# Minibinder edits at the interface with a YchJ-like domain protein

The target is a YchJ-like middle NTF2-like domain-containing protein from Alteromonadaceae. Its site spans strands bearing aromatic and aliphatic side chains, neighboring helices, and loops that carry charged residues. The binder is a helical miniprotein of 88 residues.

Target sequence: MQCPCRSGQLYSTCCGRFIQQSEIPSCPQSLMRSRYTAFALADGQYLFHSWHESTRPDLGSLDLTDDPQHWIGLQILGHKLSDEQHGEVEFIAYSCVGGALYQLRERSDFLCEQGKWYYVSGDIHPQSGKIKNAANLPCPCLSGKKFKKCCARLD

Starting binder: MKLSEEEIEELEEQLSQIMRMSPGSFARTKFSKDERYEIAQEMVELFEQGADEDDFMEAFGDVFTDNQAKFYYIMLKNIKDDFEEDDQ

Structure prediction before any mutation:
């Protein structure tokens, strides 16, 4: 299957490497993509173990199967390392709920400890929210179809 | 201020969906669906009472950082402003 993170790669050669634990993400961006994919696949175990202990929810809180979310797109806006142990990624993630389109724009902080990157926290950008008049926009899944003819129909 | 039932439901829904998309902003135990809706209800009640940005930071400081509480206040204000424009 194509990777949910929209890298253009197959899941097995992209985020699947990290989620199935055959490799460790080498940078904040690859970790962020893998966490997005874990949300899309409702993989609470991966989310828990990739979350920095200082901010991590209880594992039971990460059971996403009883309230599944339809993640349909991801756009990386930027990333940087402020030093060897600190990084950040800014992105827009898209979800579809009952035919409505939501976007989350977040700047996420990451910390490297003992050679492993962890998600710490994020600041939500004010443009986040329900997108008005989304029907005729290009679908964020990059199918080339309008939202109303694509992901809006699957909810 | 006074919001209709439909407006209250819309505010609660939009808050809950953004909280669900960004769970890293929550306190460790506040990520479940029921807890998201409970917090969303509390936010809308406080907003309807005329609370401002500082009131949100004080009320939700045990769950959210100041920046996160500020975001949710701004989100509610923007959605409420859209209700008024659509009624015009």
């Amino acid at each position: 299957m194509q990777c949910p993170c929209r890298s253009g790669q197959l899941y097995s050669t992209c985020c699947g490497r990290f989620i199935q634990q055959s490799e460790i993400p080498s940078c904040p961006q690859s970790l962020m993509r893998s966490r997005y994919t874990a949300f899309a696949l409702a993989d609470g175990q991966y989310l828990f173990h990739s979350w920095h202990e200082s901010t991590r929810p209880d594992l039971g809180s990460l059971d996403l199967t009883d309230d599944p979310q339809h993640w349909i797109g991801l756009q990386i806006l930027g990333h940087k390392l402020s030093d060897e142990q600190h990084g950040e990624v800014e992105f827009i993630a898209y979800s579809c709920v009952g035919g409505a389109l939501y976007q989350l724009r977040e700047r996420s902080d990451f910390l490297c400890e003992q050679g492993k990157w962890y998600y710490v926290s994020g600041d939500i950008h004010p443009q986040s929210g329900k997108i008005k008049n989304a029907a005729n926009l290009p679908c964020p899944c990059l199918s080339g179809k309008k939202f109303k003819k694509c992901c809006a129909r699957l909810d | 201020m006074k919001l209709s039932e439909e407006e209250i439901e819309e505010l609660e829904e939009q808050l809950s969906q953004i909280m669900r998309m960004s769970p890293g902003s929550f306190a460790r135990t506040k990520f479940s669906k029921d807890e998201r809706y409970e917090i969303a209800q509390e936010m809308v009640e406080l907003f309807e009472q005329g609370a401002d940005e500082d009131d949100f930071m004080e009320a939700f400081g045990d769950v959210f950082t100041d920046n996160q509480a500020k975001f949710y206040y701004i989100m509610l204000k923007n959605i409420k402003d859209d209700f008024e424009e659509d009624d015009q």

All structures and binding effects described here are computed, and none has been measured. Every edit is made to the binder, on the best design so far, which is initially the starting design.

## Helix 1 and the residues around it

The variant with Met21 to Gln, Ser22 to Met and Phe31 to Ser has far lower predicted affinity than the starting design. Met21, in helix 1, originally lies against target Trp71, Ser95, Tyr102, Gln103 and Leu104. In the loops, Ser22 hydrogen-bonds to target Glu106 and Phe31 touches target Ser61. The variant has no reliable pose. A polar amide may suit the largely hydrophobic patch poorly, but the edits cannot be separated.

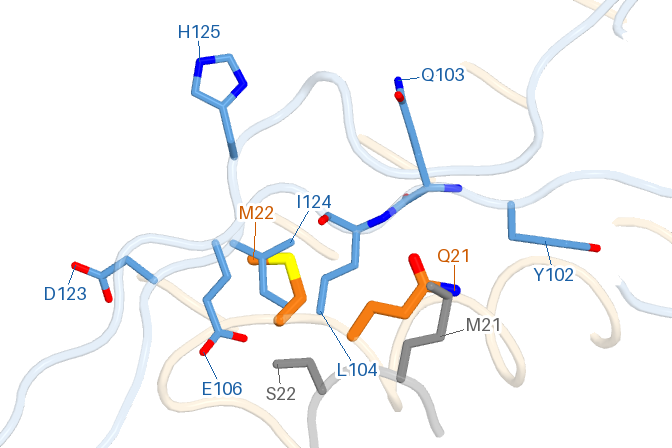
Met21 to Gln and Ser22 to Met, overlaid on the earlier pose near target Leu104 and Glu106, with old side chains gray, new ones orange and target residues blue. In every panel, a dashed line is a polar contact in that particular model; a bond that most other predictions lack is treated as absent in the text.

Predicted binding strength for the variant with Met21 to Gly, Arg36 to Trp and Asn67 to His is far lower than for the starting design. Its placement is uncertain. Glycine removes the side chain that fills the hydrophobic patch, and tryptophan cannot replace the salt bridge from Arg36, in helix 3, to target Asp67. Binder Asn67, in helix 5, only grazes target Asp123 to begin with.

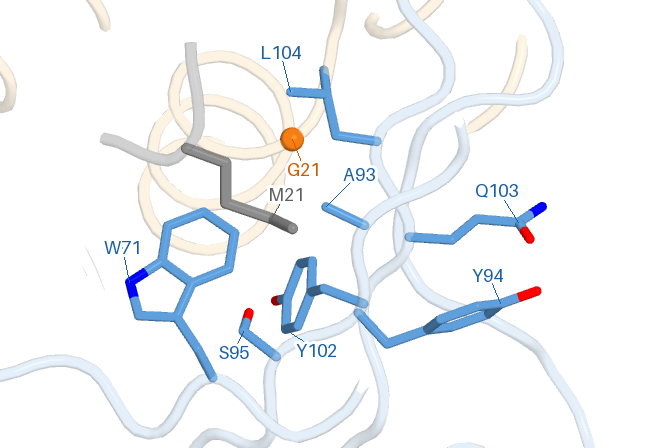
Met21 to Gly, overlaid on the earlier pose near target Trp71, Tyr102 and Leu104.

Against the target, Arg20 to Phe with Pro23 to Val makes for a worse predicted binder. Arg20, in helix 1, forms a salt bridge with target Asp67 and hydrogen bonds to target Gln69 and the neighboring backbone. Phenylalanine merely rests against Gln69. In helix 2, valine loses the proline's contacts with target Phe39 and Trp51, and the pose shifts.

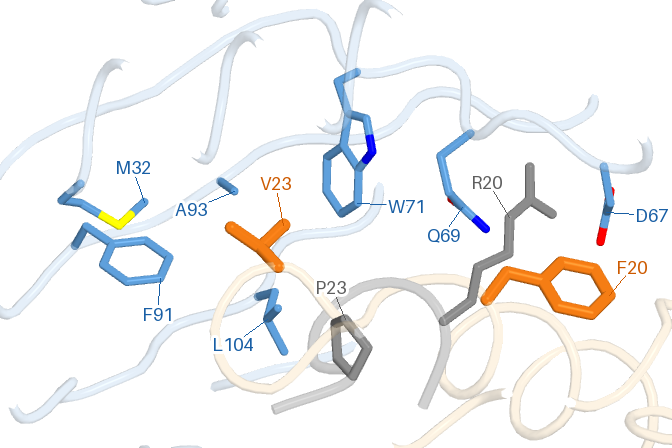
Arg20 to Phe and Pro23 to Val, with target Asp67, Gln69 and Trp71.

With Gln14 to Leu and Arg20 to His, the prediction is far worse than for the starting design. No dependable pose emerges. Gln14, in helix 1, normally meets target Tyr102 and Lys130. Histidine is shorter than arginine and mostly neutral, so it probably serves target Asp67 poorly, although the leucine may also contribute.

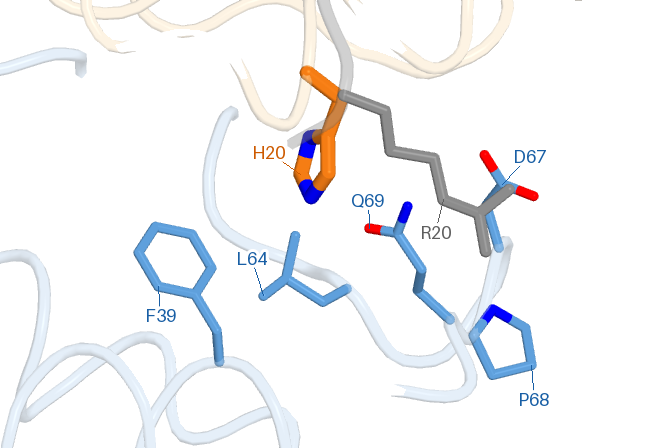
Arg20 to His, overlaid on the earlier pose near target Asp67, Pro68 and Gln69.

After Ile18 to Tyr and Asn67 to Phe, predicted binding deteriorates sharply. Ile18, in helix 1, sits against target Ser128 and Gly129, where a large ring may not fit. The binder cannot be placed with confidence, so crowding is an inference, and the new phenylalanine could share the responsibility.

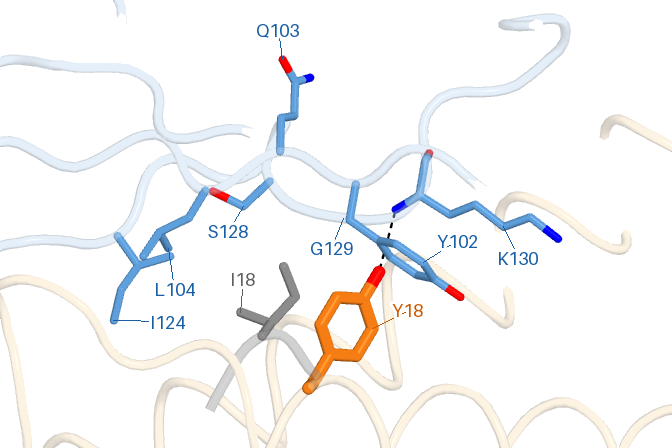
Ile18 to Tyr, with target Tyr102, Ser128 and Gly129.

## The target's strands and flanking loops

The variant with Glu10 to Lys and Arg28 to His has lower predicted affinity than the starting design. Charge reversal in helix 1 removes the salt bridge from Glu10 to target Lys130, while histidine in helix 2 loses the arginine's hydrogen bond to the target Arg56 backbone. The binder shifts, and new helix 5 contacts with target Pro126 apparently do not compensate.

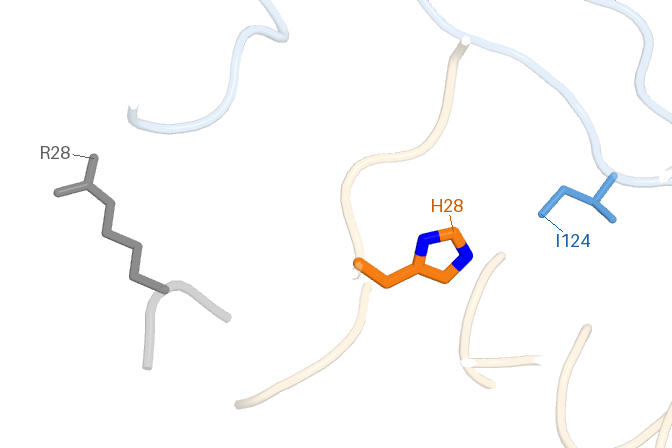
Arg28 to His near target Ile124, with the old binder overlaid on the new pose.

Computed binding strength for the variant with Met21 to Phe, Arg28 to Ser and Thr29 to Ser is lower than for the starting design. In a shifted pose, the ring keeps target Trp71 and Leu104 and reaches Phe39, but leaves Ser95, Tyr102 and Gln103. Neither serine holds a steady contact, so the bond to target Arg56 is again missing, as is Thr29's faint touch on target Ser61.

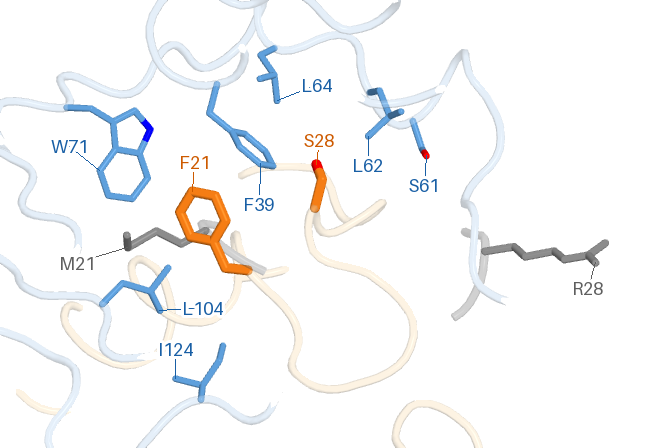
Met21 to Phe and Arg28 to Ser near target Phe39, Trp71 and Leu104, with the old binder overlaid on the new pose.

Gln17 to Gly alone makes for a far worse predicted binder. The glutamine lies across target Val97 and Tyr102, and the variant has no trustworthy pose. Glycine both removes that packing and tends to destabilize helices, so helix 1 may suffer in either way.

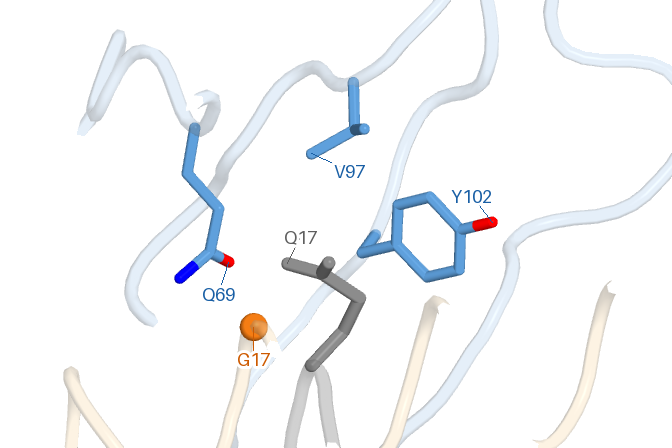
Gln17 to Gly, with target Gln69, Val97 and Tyr102.

With Gln14 to Glu and Arg20 to Lys, the prediction is worse than for the starting design. Lysine keeps the arginine's interactions except the hydrogen bond to the target Pro68 backbone. Glu14 retains its packing and adds a bond to the target Lys130 backbone, but binder Glu10 loses its salt bridge to that lysine. The neighboring acids may compete for it.

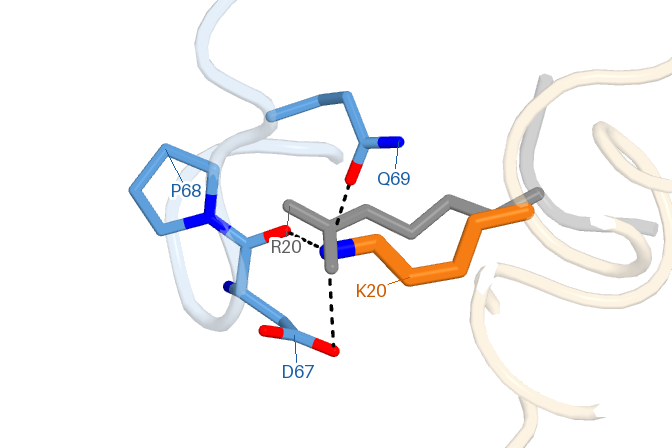
Arg20 to Lys, with target Asp67, Pro68 and Gln69.

After Met21 to Trp, Ser22 to Leu and Thr29 to Lys, predicted binding holds about steady. Tryptophan keeps most of the methionine's partners, including target Tyr102, and extends to target Ser128 and Gly129, which binder Ile18 vacates as the pose shifts. Leu22 touches only target Ile124, and Lys29 remains peripheral. Helix 5 gains polar links to target Pro126 and Lys132, so gains and losses may cancel.

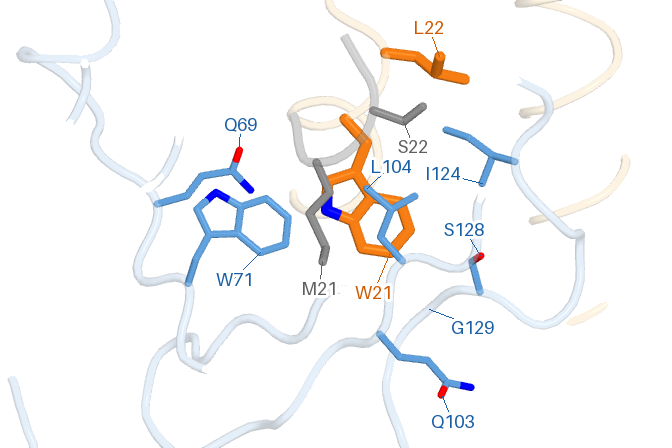
Met21 to Trp and Ser22 to Leu, with target Trp71, Leu104, Ile124 and Ser128.

The variant with Gln17 to Glu and Met21 to Phe has far lower predicted affinity than the starting design. Glu17 still meets target Val97 and Tyr102, but puts a charge beside these uncharged groups. Phe21 again misses target Tyr102, and binder Gln14 loses it too. Poorer coverage of this tyrosine is a plausible contributor.

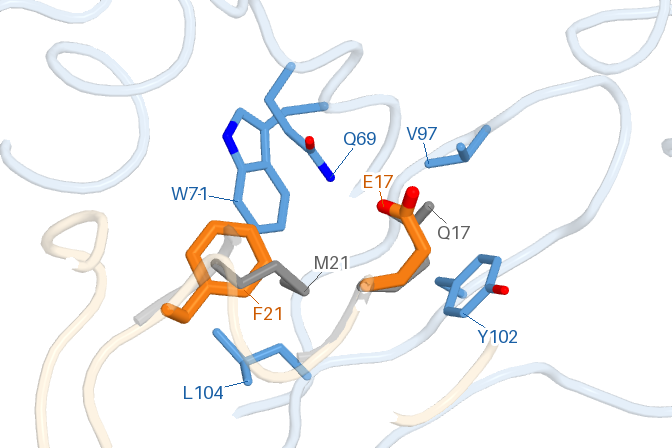
Gln17 to Glu and Met21 to Phe near target Trp71, Val97 and Tyr102, with the old binder overlaid on the new pose.

## The surface around target Ile124

Predicted binding strength for the variant with Arg20 to Lys and Phe71 to Ala is higher than for the starting design. Lysine here preserves all the arginine's interactions. In helix 5, Phe71 spans target Ile124, His125, Pro126 and Ser128, whereas alanine touches only Ile124. Binder Ile18 and Tyr72 now also reach Ile124, and Gln17 bonds to target Gln69. Removing the ring may let the helices settle closer, though neither edit is tested alone. Both carry forward.

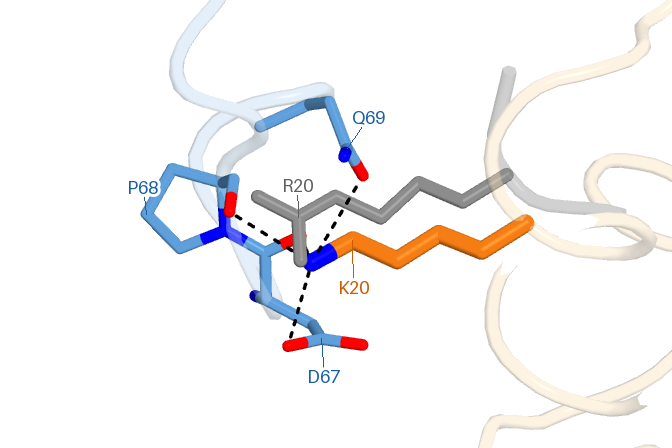
Arg20 to Lys, with target Asp67, Pro68 and Gln69.

Ser22 to Val with Arg36 to Met makes for a worse predicted binder than the new best design so far. Valine keeps the serine's contacts with target Leu104 and Ile124 but cannot hydrogen-bond to Glu106. Methionine gives up the salt bridge to target Asp67, and binder Lys20 loses its bond to that residue's backbone. The lost polar pairings probably account for the decline.

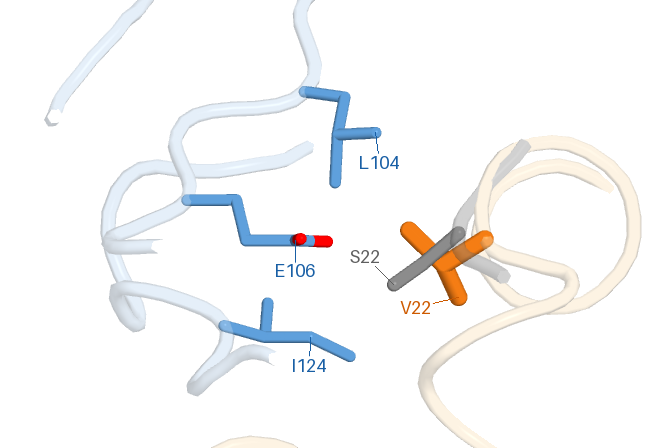
Ser22 to Val, with target Leu104, Glu106 and Ile124.

With Gln68 to Asn as the only edit, the prediction is better than for the best design so far. In helix 5, the glutamine only brushes target Gly122 and Asp123. Asparagine hydrogen-bonds to the backbone of target Gly122 and Ile124 and nestles against Ile124. One methylene fewer appears to put the amide at a suitable distance, and the edit is kept.

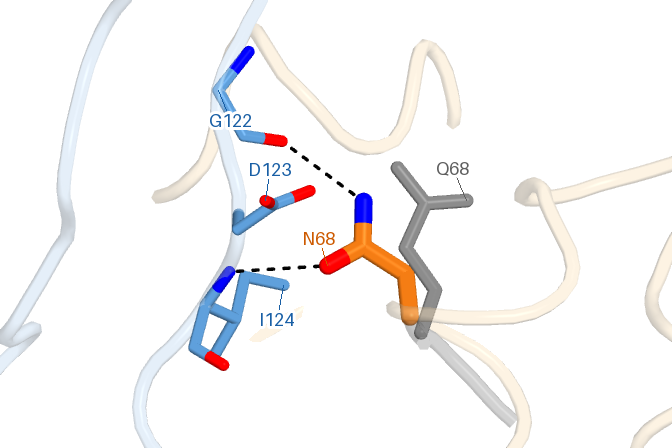
Gln68 to Asn, with target Gly122, Asp123 and Ile124.

## Helix 2 and the following loop

After Pro23 to Gln, Phe31 to Ser and Glu38 to Asn, predicted binding improves over the best design so far. Pro23 touches target Phe39, Trp51 and Tyr119. Glutamine trades Trp51 for Met32 and adds hydrogen bonds to target Arg35, Glu106 and Ser108, while binder Ser22 releases Glu106. Phe31 has no steady partner by this stage, but serine bonds to the backbone of target Gly60, Ser61 and Asp63. Position 38, in helix 3, stays out of contact.

The new hydrogen bonds plausibly drive the gain, and all three edits carry forward. Ser31 also appeared in the first variant, so it does not guarantee a benefit.

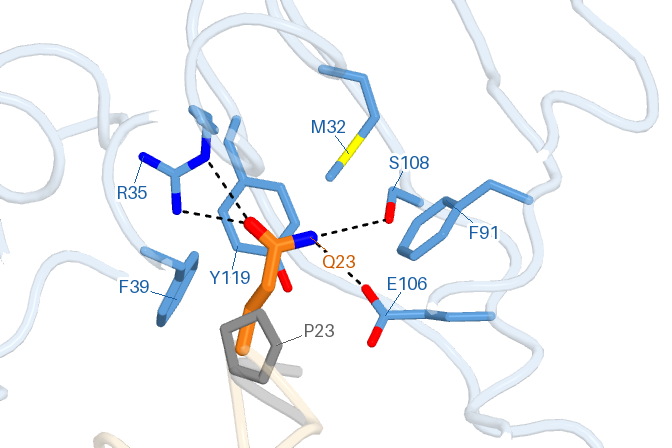
Pro23 to Gln, with target Arg35, Phe39, Glu106, Ser108 and Tyr119.

The Ser25 to Lys variant has lower predicted affinity than the best design so far. The serine in helix 2 scarcely reaches target Ile124, whereas lysine bonds to the target Gly122 backbone. However, binder Gln23 loses its bonds to target Glu106 and Ser108, and Met21 leaves target Tyr94. The added contact seems to cost more valuable ones nearby.

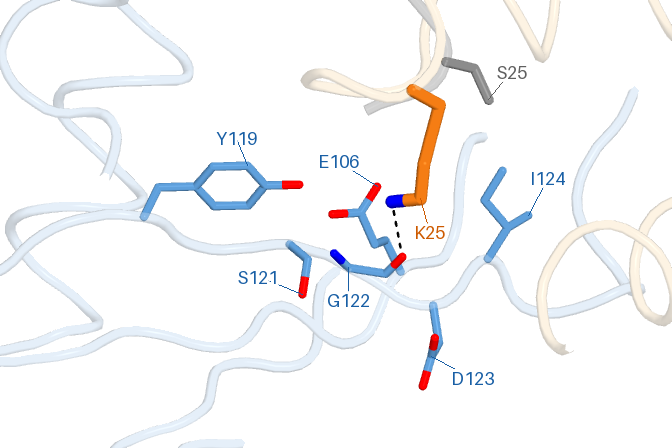
Ser25 to Lys, with target Glu106, Gly122 and Ile124.

## The outer contacts of helix 5

Computed binding strength for the variant with Met75 to Ile and Asn78 to Arg is about level with the best design so far. Position 75 exchanges target Ser128 for Pro126. Arginine keeps the asparagine's bond to the target Pro126 backbone, adds one to that of Ser128 and touches Gln127. Binder Ile18 loses target Ile124 and Gln23 loses target Ser108, perhaps offsetting the additions. Neither edit is kept.

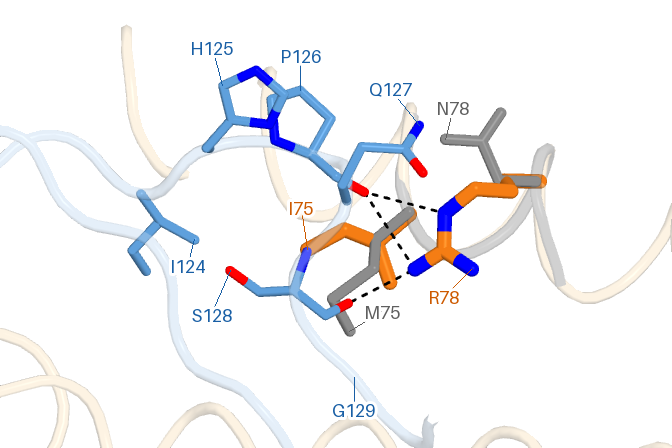
Met75 to Ile and Asn78 to Arg, with target Pro126, Gln127 and Ser128.

Asn67 to Glu makes for an essentially unchanged predicted binder. Glutamate turns a glancing contact with target Asp123 into a firmer one, and binder Lys20 regains a hydrogen bond to target Gln69. Bringing like charges together may cancel any benefit, and the edit is not retained.

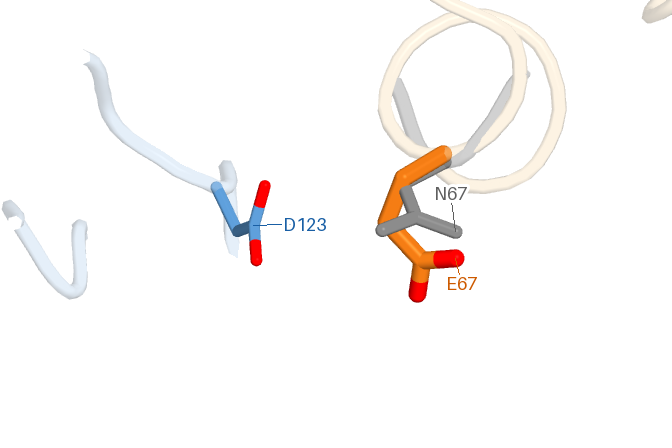
Asn67 to Glu, with target Asp123.

## What the target asks of a binder

The best design overall carries Arg20 to Lys, Pro23 to Gln, Phe31 to Ser, Glu38 to Asn, Gln68 to Asn and Phe71 to Ala. It is predicted to bind far better than the starting design, with a confidently modelled interface.

Final binder: MKLSEEEIEELEEQLSQIMKMSQGSFARTKSSKDERYNIAQEMVELFEQGADEDDFMEAFGDVFTDNNAKAYYIMLKNIKDDFEEDDQ

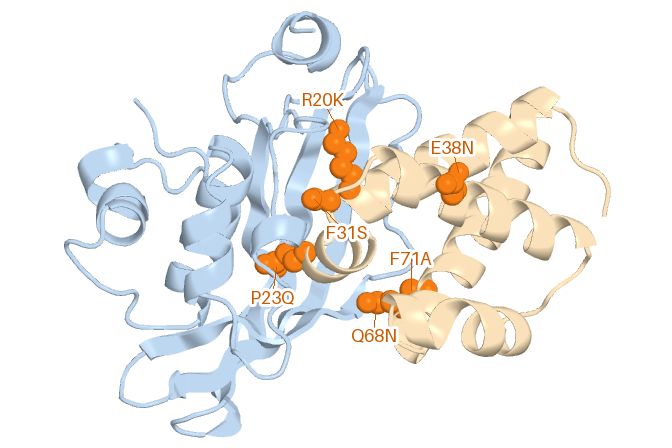
The final complex, with the target pale blue, the binder pale orange and side chains that differ from the start as orange spheres.

The predictions favor a helix 1 that covers the target's strands, with Gln17 across target Val97 and Tyr102, Ile18 beside target Ile124 and Ser128, and Met21 between target Trp71, Tyr102 and Leu104. Tryptophan at 21 is tolerated in one combination. Charges should complement the loops, with positive side chains at binder positions 20 and 36 for target Asp67, and an acid at 10 for target Lys130.

Around this core, the predictions favor well-placed hydrogen-bonding groups: Gln23 toward target Arg35, Glu106 and Ser108, and compact Ser31 and Asn68 against the target backbone. A small residue at binder position 71 appears to suit target Ile124. Among these gains, only that of Asn68 is shown in isolation.

The modelled results argue most directly against glycine at binder position 17 and lysine at 25. Combined edits also caution against glycine, glutamine or phenylalanine at 21, tyrosine at 18, and losing the charged pairings. Extra peripheral contacts offer little predicted benefit when they disturb those already in place.